Designing a minibinder for a Eubacteriales methyltransferase type 11 domain

The target is a methyltransferase type 11 domain-containing protein from Eubacteriales, and the sequence here may be just one domain of it. The site is a largely hydrophobic surface of strands and neighbouring helices and loops.

Target sequence: MMLYHVPDIDKALVETHRVLKKGGRFYCATLGENGIGSYIRNALGLPKENLCKFTLQNGAEYLKKLFNTVEKKIYDDALAVTDINDLIAYIHTLPWAEKLRSIPEKEMIDVLEERRENGVIFIPKEYGMFSSRIKK

Starting binder, 84 residues: GRFKAFFFNFPLSNLSSFDYFVFAFAVNDDDLSDDDEEEIFKALMELAPIIEDSGSEDAPEKAEEVVEDIGDEYESTFFFFFFQ

The binder's first strand pairs with the target's backbone at Arg25, Tyr27 and Ala29, and its second strand does so at Met2, Tyr4 and Val6. Its first helix lies across the target's Tyr27, Tyr75, Tyr127 and Met129. All structures and outcomes here are computer predictions, with no laboratory measurement behind them. Every change is to the binder, and each round is built on and compared with the best design so far.

Round 1. With tyrosine in place of Asp19, in the first strand, the design ranks higher. The aspartate only grazes the target's Leu51, and the tyrosine makes no steady contact, so local contacts do not explain the gain. Elsewhere, binder Phe3 picks up a backbone hydrogen bond to the target's Met1, and binder Asn28 one to the target's Val19. Tyr19 is carried forward.

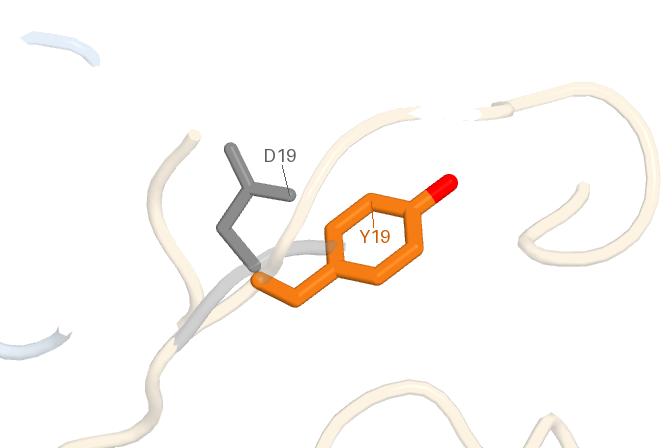
Tyrosine (orange) in place of Asp19 (gray), with no target residue, blue in these close-ups, near enough to be drawn. Dashes in these pictures mark polar contacts in a single prediction; the text goes by what most predictions agree on, which may be fewer bonds.

Round 2. Serine in place of Val27, at the end of the first strand, ranks lower. Both residues make a backbone hydrogen bond to the target's Arg25, but only valine rests against the target's Tyr27. A small polar side chain probably covers that ring less well and is less inclined to form a strand. Valine stays.

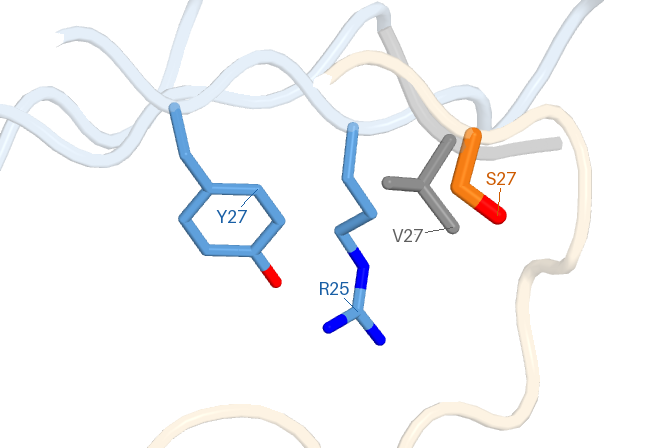
Serine in place of Val27, with the target's Arg25 and Tyr27.

Round 3. Putting aspartate in place of Ser54, in the loop after the first helix, gives a design that ranks lower. Serine brushes the target's Pro95, while aspartate has no lasting partner. So faint a contact does little to explain the drop, and the change is set aside.

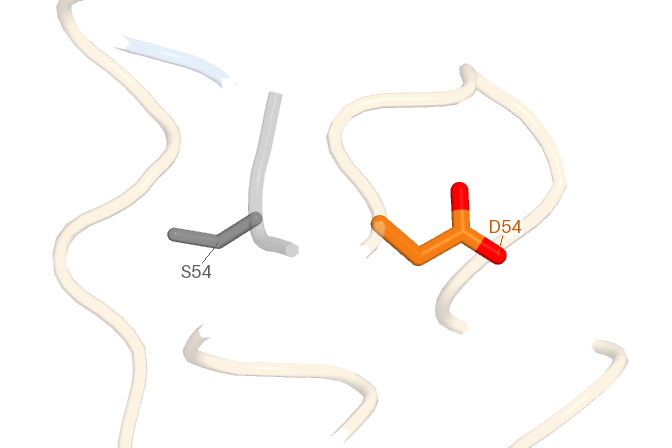
Aspartate in place of Ser54, with the old binder laid onto the new pose and no target residue near enough to be drawn.

Round 4. Arginine in place of Ala26, in the first strand, ranks far lower, and no reliable complex is predicted. The alanine sits against the target's Leu20, between binder residues that pair with the target's backbone. A long, charged side chain probably cannot fit this hydrophobic spot without disturbing the pairing. Alanine is kept.

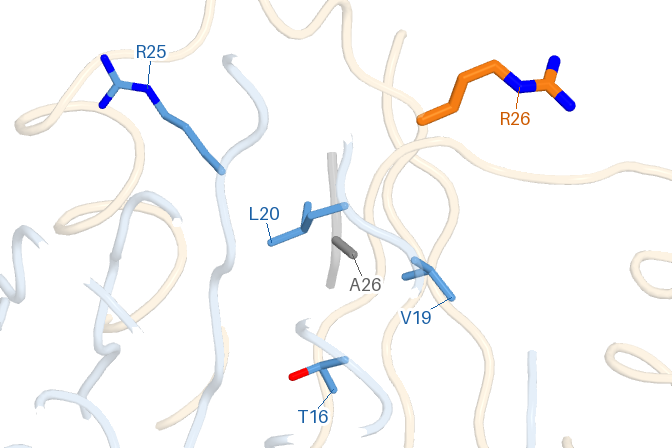
Arginine in place of Ala26, laid onto the earlier pose beside the target's Thr16, Val19, Leu20 and Arg25.

Round 5. The design ranks about the same with tyrosine in place of Phe3, in the opening loop. Phenylalanine bonds through its backbone to the target's Met1 and lies against Met2, whereas tyrosine holds no steady contact. Binder Phe7 takes up contacts with both methionines, which suggests that the loop has alternative ways to settle. The change is not adopted.

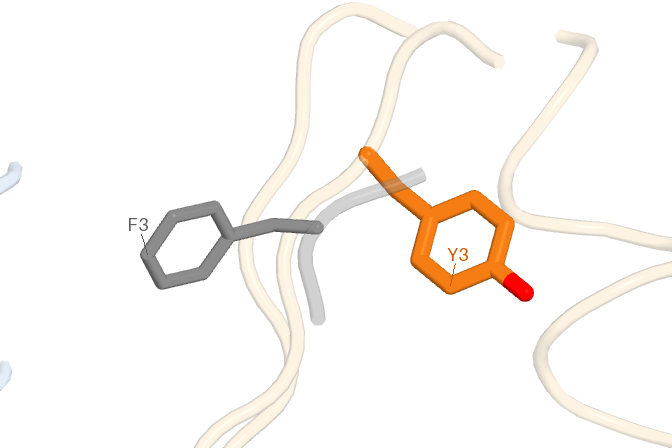
Tyrosine in place of Phe3, with the old binder laid onto the new pose and no target residue near enough to be drawn.

Round 6. Leucine in place of Phe3, together with valine in place of Ile40 in the first helix, ranks far lower. Leucine gives up the target's Met1 and Met2 and only skims its Val19. Valine still meets the target's Tyr27, though with one carbon fewer. Since round 5 loses the same Phe3 contacts at no clear cost, poorer filling at position 40 is plausible, but neither change is isolated. Both are dropped.

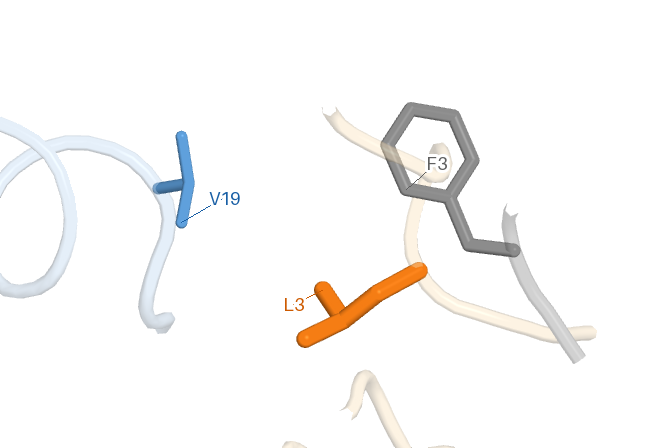
Leucine in place of Phe3 near the target's Val19, with the old binder laid onto the new pose.

Round 7. Serine in place of Asp53, in the first helix, and tyrosine in place of Phe81, in the second strand, leave the rank about level. Either residue at 53 makes only glancing contact around the target's Pro95. Phe81 nestles among the target's Tyr4, Val6, Ala12 and Thr16. Tyrosine keeps Ala12 and hydrogen-bonds to its backbone and to Thr16, but leaves Tyr4 and Val6 as the pose shifts. The new bonds may offset the lost packing. Neither change is kept.

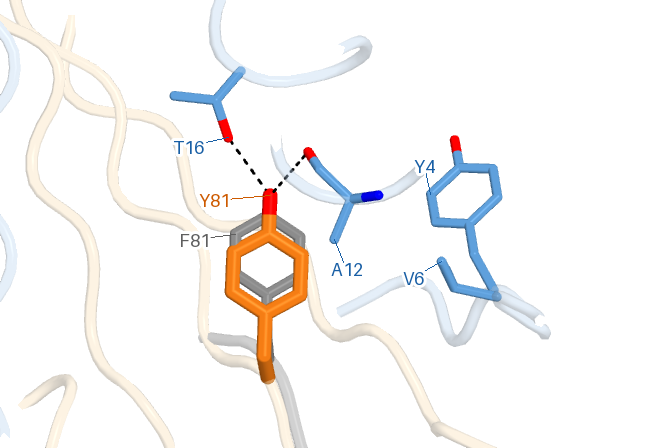
Tyrosine in place of Phe81, with the target's Tyr4, Val6, Ala12 and Thr16.

Round 8. With methionine in place of Phe41 and glutamine in place of Ala48, both in the first helix, the design ranks far lower and has no dependable pose. Phe41 lies on the target's Lys73, Tyr75 and Met129, and Ala48 on its Tyr127. Losing a broad ring could loosen the helix, and a longer polar side chain could crowd Tyr127. Either or both may be responsible, and both are discarded.

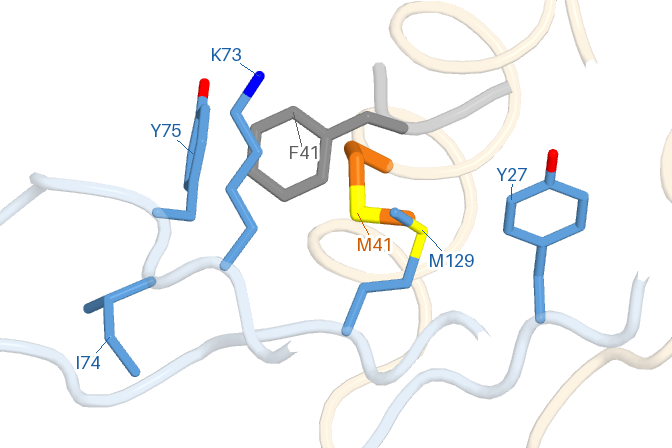
Methionine in place of Phe41, laid onto the earlier pose beside the target's Tyr27, Lys73, Tyr75 and Met129.

Round 9. Glycine in place of Val22 and leucine in place of Phe79, one in each strand, rank lower as a pair. Valine touches the target's Phe54, while glycine, which has no side chain and tends to destabilize strands, scarcely reaches the target's Ala29. Phe79 spans the target's Met2, Tyr4, Glu15, Thr16 and Val19, but leucine meets just Thr16 and Phe26. Reduced hydrophobic cover at either position could account for the result. The pair is not retained.

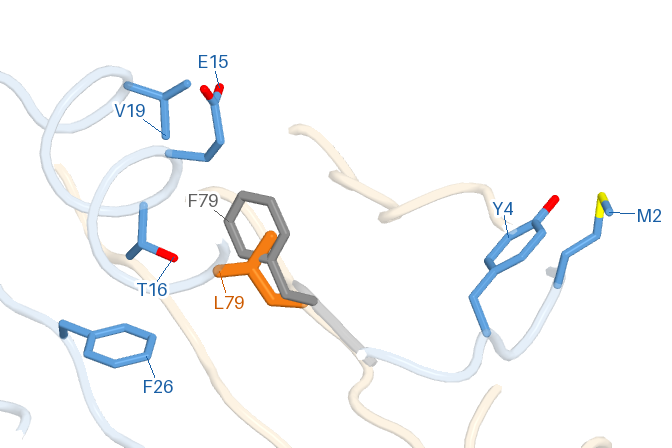
Leucine in place of Phe79, with the target's Met2, Tyr4, Glu15, Thr16, Val19 and Phe26.

Round 10. Serine in place of Ile51, in the first helix, with alanine in place of Phe83, in the second strand, ranks far lower. No trustworthy pose emerges. Ile51 rests on the target's Leu31, and Phe83 on its Val6, Asp8 and Ile9. Both changes strip away nonpolar bulk, a likely cause, although their shares cannot be separated. The earlier residues remain.

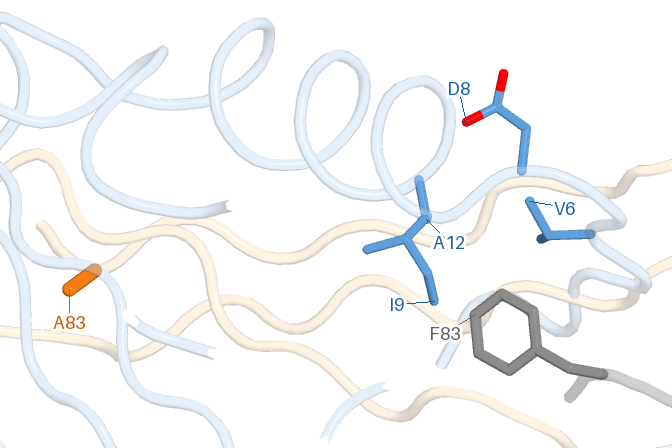
Alanine in place of Phe83, laid onto the earlier pose beside the target's Val6, Asp8, Ile9 and Ala12.

Round 11. Combining glutamine in place of Phe3 with valine in place of Phe79 gives a lower rank. Glutamine finds no steady partner, and valine only brushes the target's Met2 and Thr16. Binder Phe78 also loses its backbone bond to that methionine. Together with round 9, this suggests that position 79 needs a large ring, though neither round changes it alone. Both phenylalanines stay.

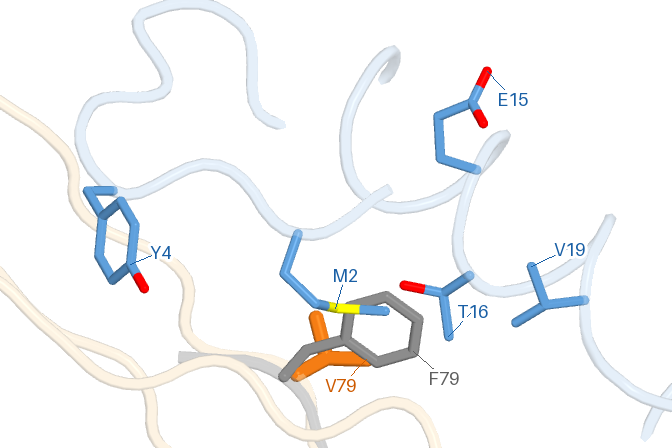
Valine in place of Phe79, with the target's Met2, Tyr4, Glu15, Thr16 and Val19.

Round 12. Valine in place of Glu52, in the first helix, plus tyrosine in place of Phe83 ranks lower. Glutamate reaches the target's Ile36, while the shorter valine merely skims its Leu94, Pro95 and Tyr127. Tyrosine keeps the target's Val6 but leaves Asp8 and Ile9 for Cys52 and Lys53, hydrogen-bonding to the backbone of Phe54. Its hydroxyl may draw the ring out of a better hydrophobic seat, though the valine could also be the cause. Neither goes forward.

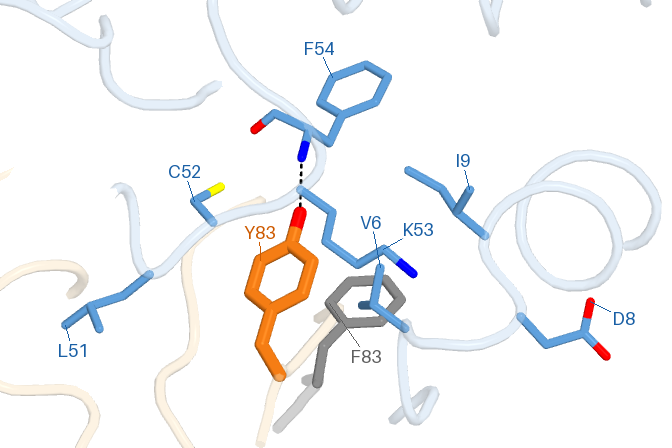
Tyrosine in place of Phe83, with the target's Val6, Asp8, Ile9, Cys52, Lys53 and Phe54.

Round 13. The design ranks far lower with aspartate in place of Val27 and isoleucine in place of Phe81, and its placement on the target becomes uncertain. Aspartate puts a charge where valine covers the target's Tyr27, which fits the preference suggested by round 2. Isoleucine removes the ring lying between the target's Tyr4 and Ala12. Both strands may suffer, and both changes are dropped.

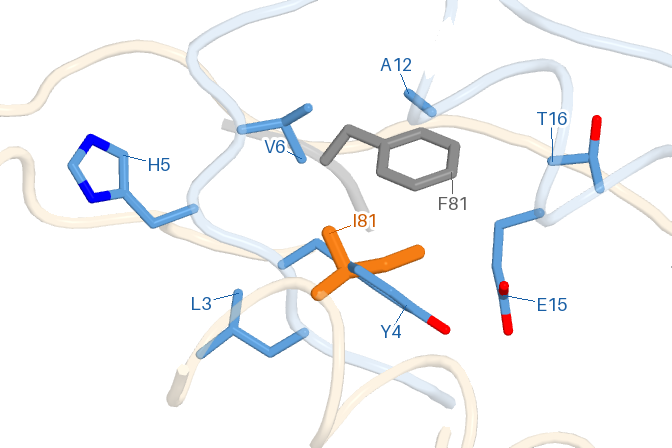
Isoleucine in place of Phe81, laid onto the earlier pose beside the target's Tyr4, Val6, Ala12 and Thr16.

Round 14. With valine in place of Phe23, in the first strand, and asparagine in place of Pro49, in the first helix, the design ranks higher. Valine preserves the backbone bond to the target's Ala29. Asparagine lies against the target's Tyr127, as proline does, and adds hydrogen bonds to it and to Lys125. Nearby, binder Tyr19 now meets the target's Leu51, and binder Phe21 engages its Thr30 and Leu31. The added bonds may help, as may valine's strand preference and relief of proline's strain on the helix, but the credit cannot be divided. Both changes are carried forward.

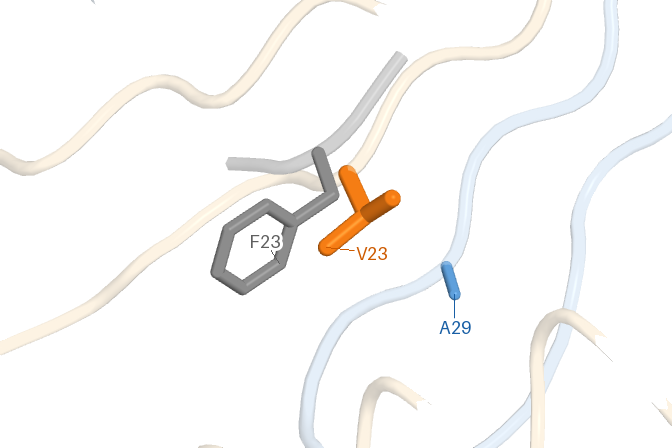
Valine in place of Phe23, with the target's Ala29.

Round 15. Glutamate in place of Tyr20, in the first strand, ranks about the same. Tyrosine lies across the target's Cys52, Lys53 and Phe54. Glutamate keeps Cys52 and hydrogen-bonds to the backbone of Lys53 and Phe54, apparently an even exchange of packing for polar bonds. Tyrosine is retained.

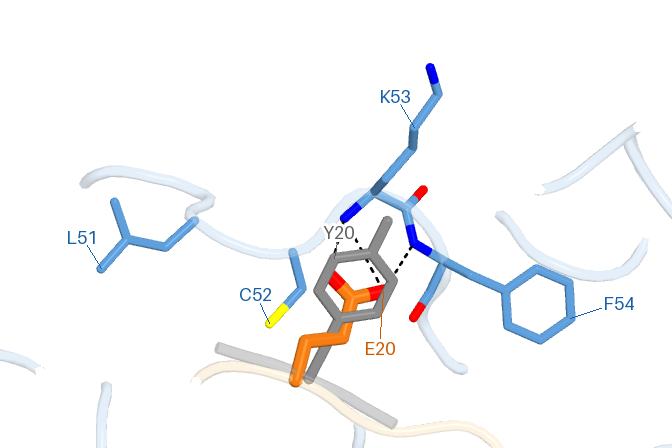
Glutamate in place of Tyr20, with the target's Leu51, Cys52, Lys53 and Phe54.

Round 16. Pairing glutamate in place of Tyr20 with isoleucine in place of Phe83 ranks lower. Phe83 sits among the target's Val6, Ile9 and Ala12, whereas isoleucine meets only its His5. The pose shifts, and Glu20 touches the target's Cys52 without the backbone bonds of round 15. Because glutamate alone makes little difference, the loss points to isoleucine, which probably cannot fill the ring's place. The pair is set aside.

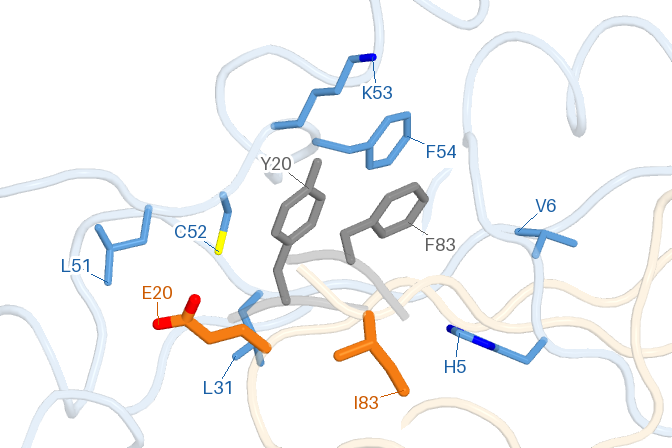
Glutamate in place of Tyr20 and isoleucine in place of Phe83, with the target's His5, Val6, Cys52, Lys53 and Phe54.

Round 17. Glutamate in place of Tyr20 with isoleucine in place of Val22 leaves the rank essentially unchanged. Glutamate makes the same backbone bonds as in round 15, and isoleucine touches the target's Cys28 and Phe54 just as valine does. The extra carbon seems to fit without offering any advantage, and neither change is taken up.

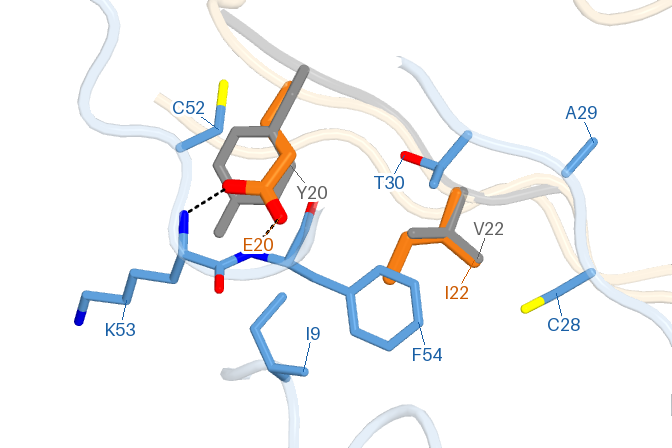
Glutamate in place of Tyr20 and isoleucine in place of Val22, with the target's Cys28, Cys52, Lys53 and Phe54.

The best design overall is that of round 14, with tyrosine in place of Asp19, valine in place of Phe23 and asparagine in place of Pro49. It ranks far higher than the start, and its interface is predicted with confidence.

Final binder: GRFKAFFFNFPLSNLSSFYYFVVAFAVNDDDLSDDDEEEIFKALMELANIIEDSGSEDAPEKAEEVVEDIGDEYESTFFFFFFQ

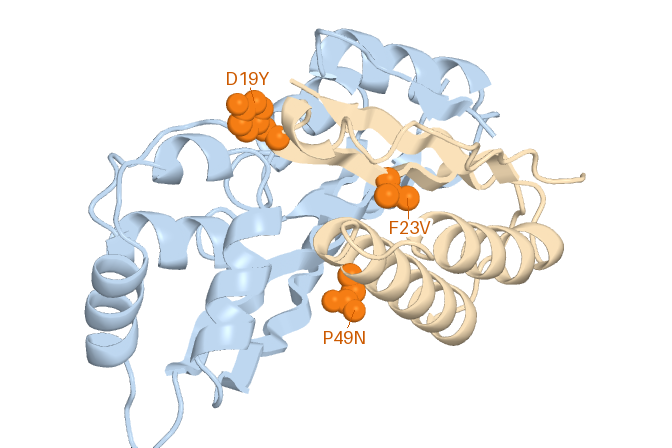
The final complex, with the target pale blue, the binder pale orange and the side chains that differ from the start as orange spheres.

For this target, the predictions favor two paired binder strands with closely fitted hydrophobic side chains. In the first, they favor small Ala26 against the target's Leu20, nonpolar Val27 against its Tyr27, and valine or isoleucine at 22 against its Cys28 and Phe54. Tyr19 and Val23 accompany the gains, and position 20 accepts tyrosine or glutamate. In the second strand, they favor rings at 79, 81 and 83, over the target's surface from Met2 to Val19, with the clearest evidence for Phe83.

The favored helix sets Ile40 on the target's Tyr27, Phe41 on its Tyr75 and Met129, and Ala48 on its Tyr127, with Asn49 hydrogen-bonding to its Lys125 and Tyr127. These preferences rest on paired changes and are less certain. Binder Glu37, Glu38 and Glu75 form modelled salt bridges to the target's Arg25, Lys73 and Lys21, respectively, but are untested.

The predictions argue against a long charged residue at binder position 26, a polar one at 27 and aspartate at 54. They also disfavor shrinking the hydrophobic side chains that cover the target, especially the rings of the second strand.